# Fitting a nanobody to a DUF5348 protein

A surface that mixes nonpolar side chains, charges and exposed backbone poses a chemical problem: a binder must cover the greasy parts while compensating any polar group it takes out of water. The DUF5348 domain-containing protein from Oscillibacter presented such a site.

Target sequence: MREGILIPDMQSGRADIHFSSDDCYGGLHCGTTMDIWLNEQWVPTRIEMDSRGWFLVGVQIETLWGQRVRIRW

Starting nanobody: DVQLVESGGGLVQAGGSLRVSCAASGRTSSILLVGWFRQAPGKEREFVAAILVNIGYKYYADSVKGRFTISRDSAKNTVYLQMNSLKPEDTAVYYCAAMEPGQQNATPSEDSWSYWGQGTQVTVSS

Folding the sequences together gives this model.
Amino acid sequence: MREGILIPDMQSGRADIHFSSDDCYGGLHCGTTMDIWLNEQWVPTRIEMDSRGWFLVGVQIETLWGQRVRIRW
Amino acid sequence: DVQLVESGGGLVQAGGSLRVSCAASGRTSSILLVGWFRQAPGKEREFVAAILVNIGYKYYADSVKGRFTISRDSAKNTVYLQMNSLKPEDTAVYYCAAMEPGQQNATPSEDSWSYWGQGTQVTVSS
């Protein structure tokens, strides 16, 4: 599993994960699973897209962007 | 609501530098992404740069990469655009824009951005 930060990819409109320097996941797809760091623990989740934009399933957060995540890479 | 006020525009010679500022006031805790757009006479407004304010991740249009630097002073709720190696083609009204957190897509498209300043004029003479 590799840790990173959720960011928007402004050119493609996709969610992405920033790992370090110029190293990113390369654009997330709907159904991609990951863990999010919440309340001092990793919580399994999945990213999806609806008419309002990208979201993490089953997770209550004010914003997607800037959240600490980890993904099988 | 959030108010954005740009300042620091002016007249500068080609090859020169200028720093524009965007001061945010109001419900600034609801702002996640702050960016700069510009509009030259007779052209569409175009994306210039943005910063994800919680982690400092930065975005630049290809036309300004290496010349412009976006930064933030969190104590003053102010975002700066340092413009170096200015060209006449950089002449435009520069607009500050902000995006709230949530599920919305973050794109360079104007309709993704909720708050806009009134703009500051930057003129680069040859």
């Amino acid at each position: 599993m590799r840790e990173g930060i959720l960011i928007p990819d402004m050119q493609s409109g996709r969610a992405d994960i920033h790992f370090s320097s110029d190293d990113c996941y390369g654009g997330l797809h709907c159904g991609t699973t990951m863990d999010i760091w919440l309340n001092e623990q990793w919580v399994p989740t999945r990213i999806e897209m609806d008419s309002r934009g990208w979201f993490l399933v089953g997770v209550q957060i004010e914003t997607l962007w800037g959240q600490r995540v980890r993904i099988r890479w | 609501d959030v108010q954005l006020v740009e300042s620091g525009g002016g007249l500068v010679q080609a090859g020169g530098s200028l720093r524009v500022s965007c001061a945010a006031s109001g419900r600034t805790s609801s702002i996640l992404l702050v960016g700069w757009f510009r509009q030259a006479p007779g052209k569409e407004r175009e994306f210039v740069a943005a910063i994800l304010v919680n982690i400092g991740y930065k975005y630049y249009a290809d036309s300004v990469k290496g010349r412009f630097t976006i930064s933030r002073d969190s104590a003053k709720n102010t975002v700066y655009l340092q413009m170096n190696s200015l060209k006449p083609e950089d002449t435009a009204v520069y607009y500050c824009a902000a995006m709230e957190p949530g599920q919305q897509n973050a794109t360079p498209s104007e309709d993704s951005w909720s708050y806009w300043g009134q703009g500051t004029q930057v003129t680069v003479s040859s």

All structures and outcomes here came from computed predictions, not from measurements. Each mutant was compared with its parent, the best design up to that point, and substitutions always refer to the binder.

## CDR2 and the neighbouring loops

In the starting model, the binder's CDR2 lay against target I5, I7, P8 and H18 and made hydrogen bonds to the target backbone. CDR1 met target W65, while CDR3 reached target M10, G13 and R52.

In the N54V, Y57R and T107S mutant, predicted binding was weaker than in the parent. N54 had hydrogen-bonded to the backbone of target W65, Y57 had covered target I7 and H18, and T107 had met target G13. The mutant could not be placed reliably, so its contacts were unknown.

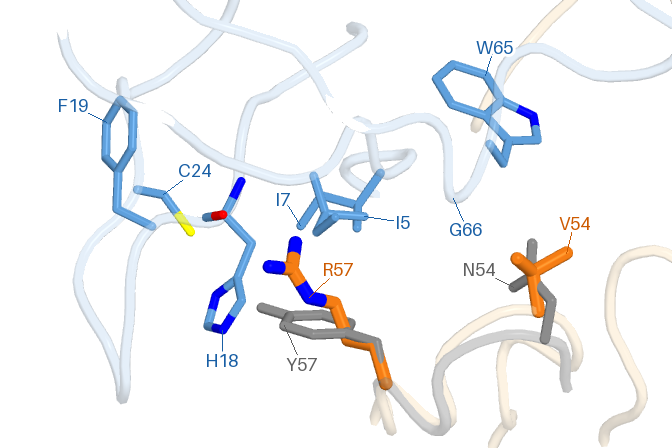
Y57R and N54V overlaid on the parent's pose near target I7, H18 and W65, with old side chains gray, new ones orange and target residues blue. Dashes in these pictures mark polar contacts in a single prediction; the text follows the consensus of the predictions, so the two can differ.

Introduced alone, T107V was a neutral change for predicted binding and was not kept. Valine, which replaces threonine's hydroxyl with a methyl, retained target G13 and added target P8, R14 and W65. Touching more residues did not by itself make a better design.

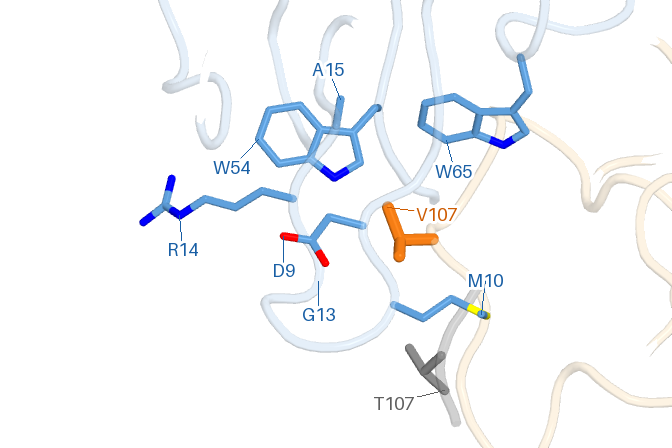
T107V near target G13, R14 and W65, with the parent overlaid on the new pose.

The L52R, Y57E and Y59W mutant was dropped, with far worse predicted binding and no dependable pose. L52 had grazed target I7, P8 and W65, while Y59 had rested on target P8 and M10 and hydrogen-bonded to the P8 backbone. Placing charges beside nonpolar residues and removing the Y59 hydroxyl were both plausible costs.

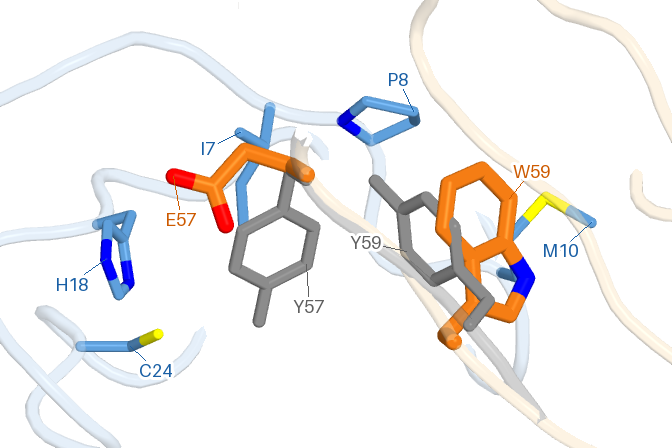
Y59W and Y57E overlaid on the parent's pose near target I7, P8, M10 and H18.

With L32H, L52W and G102P, modelled binding was far weaker. L32 had leaned on target W65, whereas G102 had lacked a steady partner. No credible complex emerged, leaving polarity at 32, bulk at 52 and stiffness at 102 as possible causes.

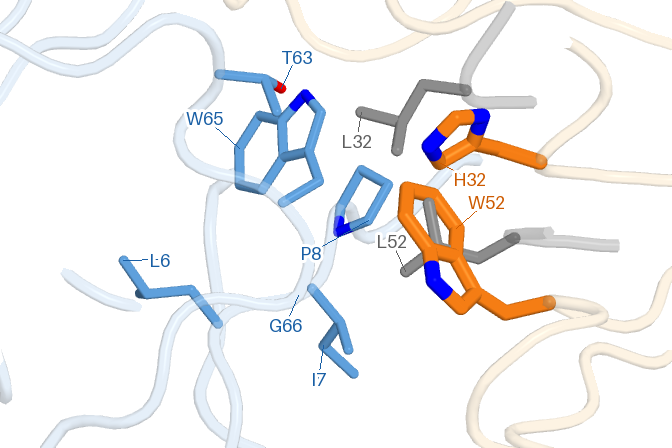
L52W and L32H beside target I7, P8, T63 and W65.

Together, L52V, Y57P and N105S were a large setback for predicted binding. N105 had only brushed target R52, G53 and W54. Proline at 57 removed the ring that had covered target I7 and H18 and may have distorted CDR2, but there was no trustworthy pose to check.

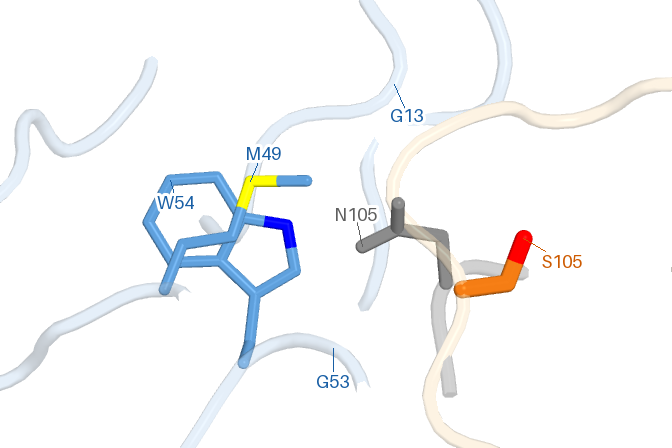
N105S near target G13, M49, G53 and W54.

## Around target M10, I7 and H18

The P108V mutant, predicted to bind far better, became the new parent. Valine kept proline's contact with target M10 and added a hydrogen bond between their backbones. Proline has no amide hydrogen to donate, so supplying one probably helped. Elsewhere in CDR3, the Q103 backbone gained a hydrogen bond to target W65, and Q104 met target G53 and bonded to the backbone of target W54, suggesting that the loop had settled more favorably.

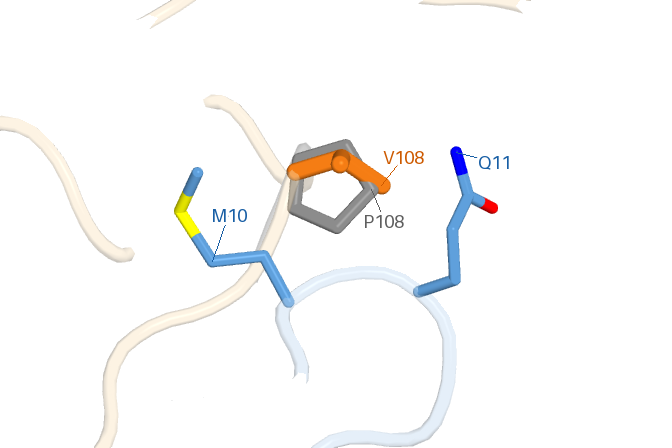
P108V beside target M10 and Q11.

In the Y57M mutant, computed binding was far weaker than in this new parent. Methionine still touched target I7 and H18, yet Q103 and Q104 lost their new hydrogen bonds. A flat, rigid ring may have steadied the whole binder in a way that a flexible chain could not.

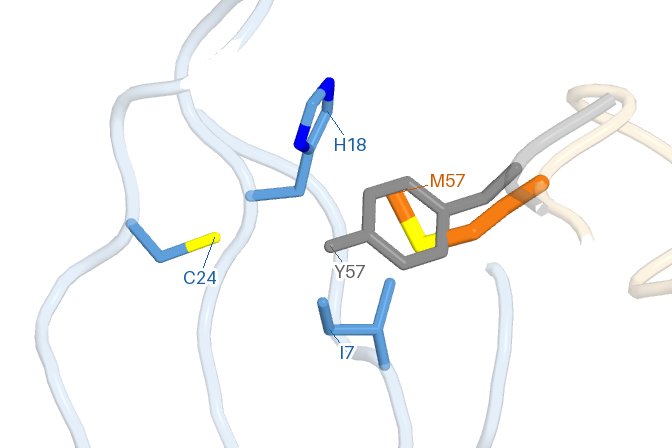
Y57M beside target I7, H18 and C24.

Introduced as a pair, Y59D and T107K set predicted binding back sharply. Aspartate gave up tyrosine's contacts with target P8 and M10 and sat near target D9, where like charges presumably repelled. T107 had skimmed target M10 and G13, but lysine lay against target R52. The binder shifted, and Q103 lost its bond to target W65.

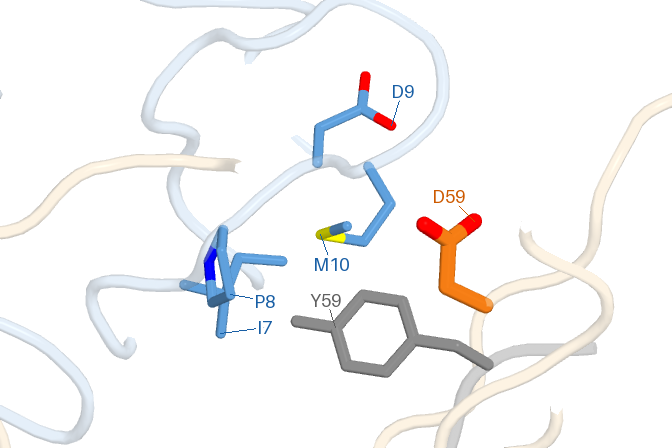
Y59D near target P8, D9 and M10.

The L52A, I55V and Y57Q mutant was discarded as a far poorer predicted binder. All three side chains lost nonpolar surface where the parent had touched target I5, I7 and H18 and, lightly, W65 and G66. Thinner packing was a likely cause, although the mutant's position remained uncertain.

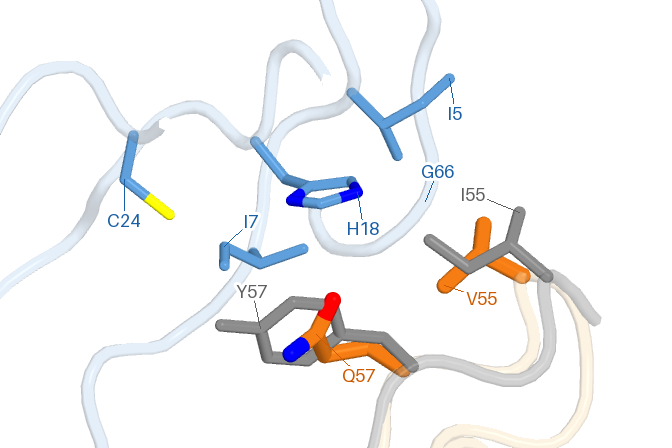
Y57Q and I55V overlaid on the parent's pose near target I5, I7, H18 and G66.

With S30N, L32V and Y57M, the expected hold on the target was far weaker. Position 30 gained a faint contact with target E62, position 32 loosened against target T63, and M57 stayed on target I7 and H18. A106 gained a backbone bond to target G13, but Q103 lost its own to target W65. Since Y57M alone had done great harm, the other substitutions evidently did not rescue it.

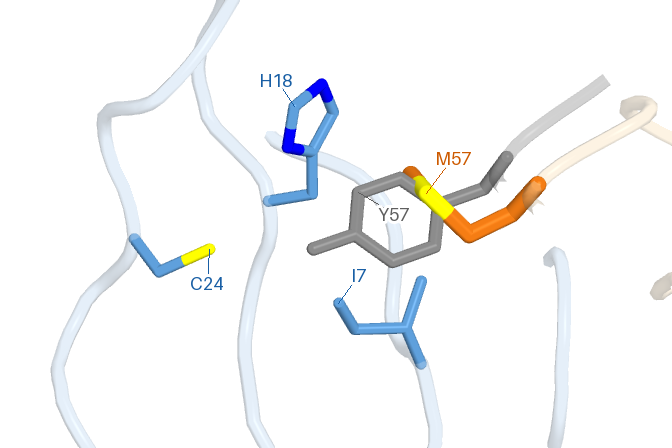
Y57M with target I7, H18 and C24.

## CDR1 and CDR3 along the target's loops

Introduced into the P108V parent, L32K and Q104R improved predicted binding and were carried forward. Lysine touched target T63, as leucine had. Arginine retained glutamine's contacts with target R52, G53 and W54, extended to target F55, made further hydrogen bonds to the backbone there and formed a salt bridge with target D50. These gains may have outweighed the nearby positive charge of target R52, although Q104R was never tested alone.

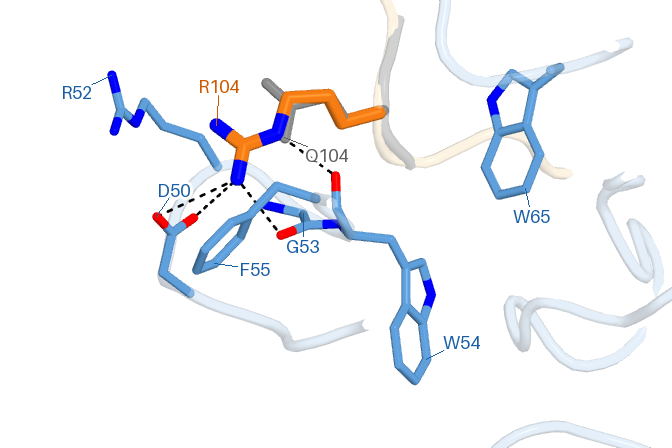
Q104R among target D50, R52, G53, W54 and F55.

The L33H and W113I mutant was rejected, with far worse modelled binding. Both original residues had pressed against target M10, and L33 also against target W65. A more polar residue and a smaller one may have opened the nonpolar enclosure around the methionine, but no reliable structure was obtained.

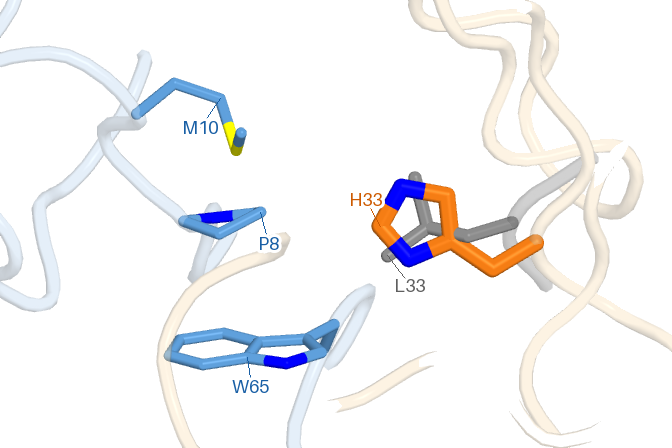
L33H near target P8, M10 and W65.

In the I55V, N105Y and A106P mutant, predicted binding was stronger, and all three were retained. V55 kept target I5 and added target G66. Tyrosine replaced asparagine's glancing contacts with packing against target G13 and M49, while proline added target M10 to alanine's partners, target P8 and W65. Better nonpolar coverage and a stiffer loop may have offset the loss of hydrogen bonds to target G53 and G66.

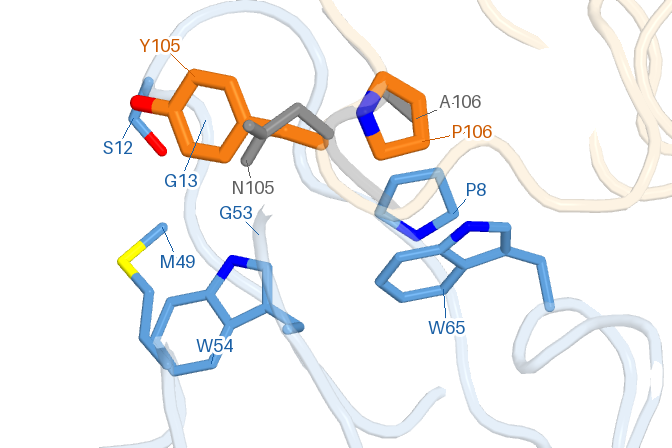
A106P and N105Y near target P8, G13, M49 and W65.

Together, K32L, K58T and P101L were an improvement for computed binding and gave the next parent. The restored L32 touched target W65 as well as T63, and position 58 had no steady contact before or after. Proline at 101 had met target E62 and bonded through its backbone to target T63; leucine lay against both without that bond. Added nonpolar contact was a reasonable explanation, but the credit could not be divided.

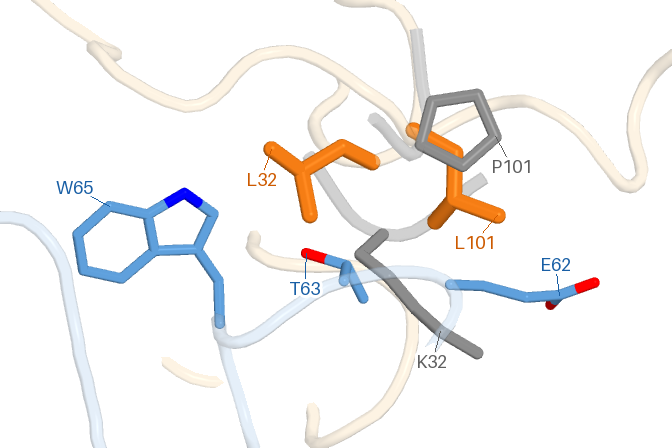
P101L and K32L beside target E62, T63 and W65.

## The surface around target P8 and W65

The Y57R, L101Y and G102A mutant was set aside, being predicted to bind far worse. Arginine exchanged tyrosine's packing against target I7 and H18 for hydrogen bonds to target H18 and S20 and contact with target C24. Position 101 traded target E62 for W65, and 102 remained peripheral. The new bonds apparently did not repay the losses, which included the N54 bond to target W65.

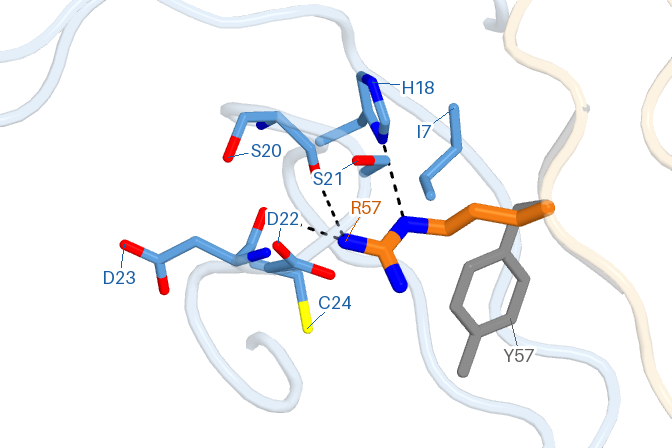
Y57R near target I7, H18, S20 and C24, with the parent overlaid on the new pose.

In the A50V mutant, modelled binding was weaker. Both side chains merely grazed target M10, but F47 lost its contact with that methionine, and Y59 left target P8 and bonded to target Q11. The extra bulk probably displaced these aromatic residues of the binder.

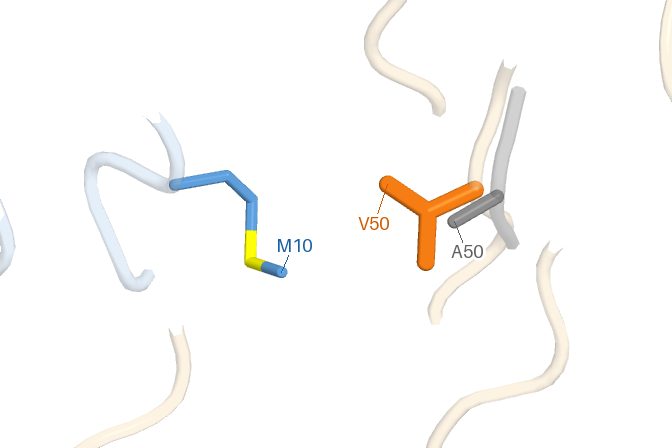
A50V beside target M10.

Combined, L32F and P106K were a large setback for predicted binding. Phenylalanine kept target T63 but lost W65. Lysine abandoned proline's seat on target P8, M10 and W65 for target R52, and Q103 and R104 each lost a backbone hydrogen bond. That nonpolar seat seemed ill suited to a charge, though L32F may have contributed.

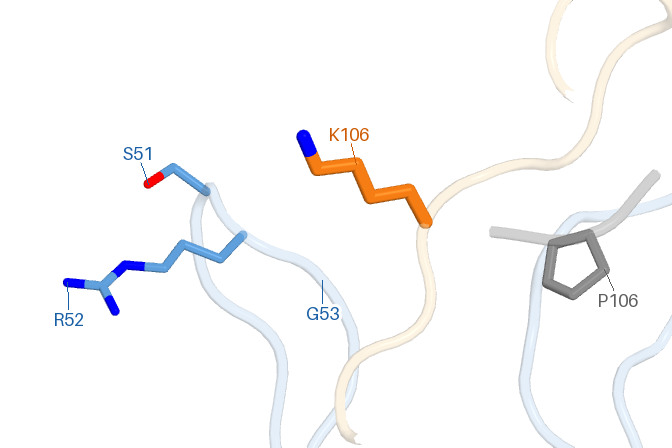
P106K near target S51, R52 and G53, with the parent overlaid on the new pose.

The N54D mutant brought neither gain nor loss in predicted binding, so the parent stayed. Aspartate lost asparagine's hydrogen bond to the backbone of target W65 and found no steady replacement. That bond apparently added little in this setting.

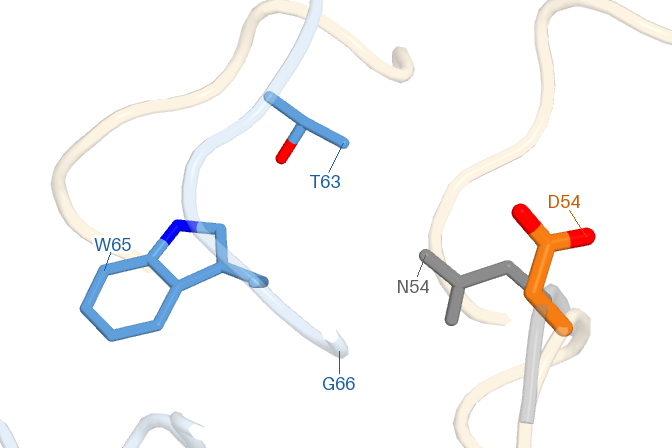
N54D near target T63, W65 and G66.

## The interface as a whole

The best design carried I55V, K58T, P101L, Q104R, N105Y, A106P and P108V. It was predicted to bind far better than the starting nanobody, and its interface was modelled with confidence.

Final sequence: DVQLVESGGGLVQAGGSLRVSCAASGRTSSILLVGWFRQAPGKEREFVAAILVNVGYTYYADSVKGRFTISRDSAKNTVYLQMNSLKPEDTAVYYCAAMELGQRYPTVSEDSWSYWGQGTQVTVSS

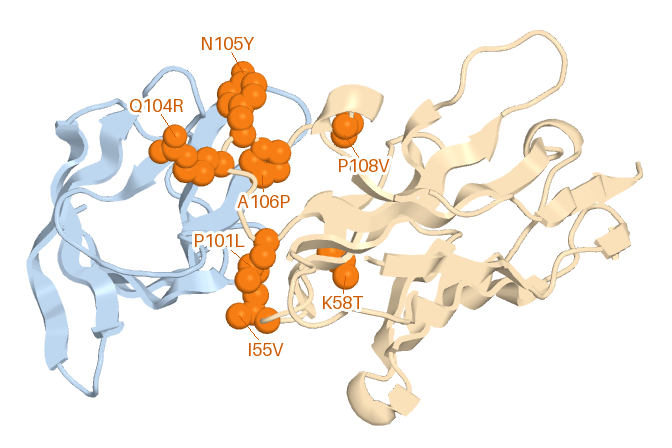
The final complex, with the target pale blue, the binder pale orange and side chains that differ from the start as orange spheres.

The predictions favored nonpolar cover for target P8, M10 and W65, supplied by binder L32, L33, F47, L52, P106 and W113. They also favored tyrosine at 57, against target I7 and H18, and at 59, bonded to the backbone of target P8. The clearest evidence from single substitutions supported keeping Y57, leaving position 50 small, and giving 108 a residue such as valine whose backbone could bond to target M10. Arginine at 104 facing target D50, tyrosine at 105 against target M49, proline at 106 and leucine at 101 had support only from combined changes.

Designs fared poorly in the predictions when they replaced either CDR2 tyrosine, brought charged or polar groups onto the nonpolar patch, or lost the CDR3 hydrogen bonds to target W54 and W65. Those were the changes to avoid, even when they offered new contacts elsewhere.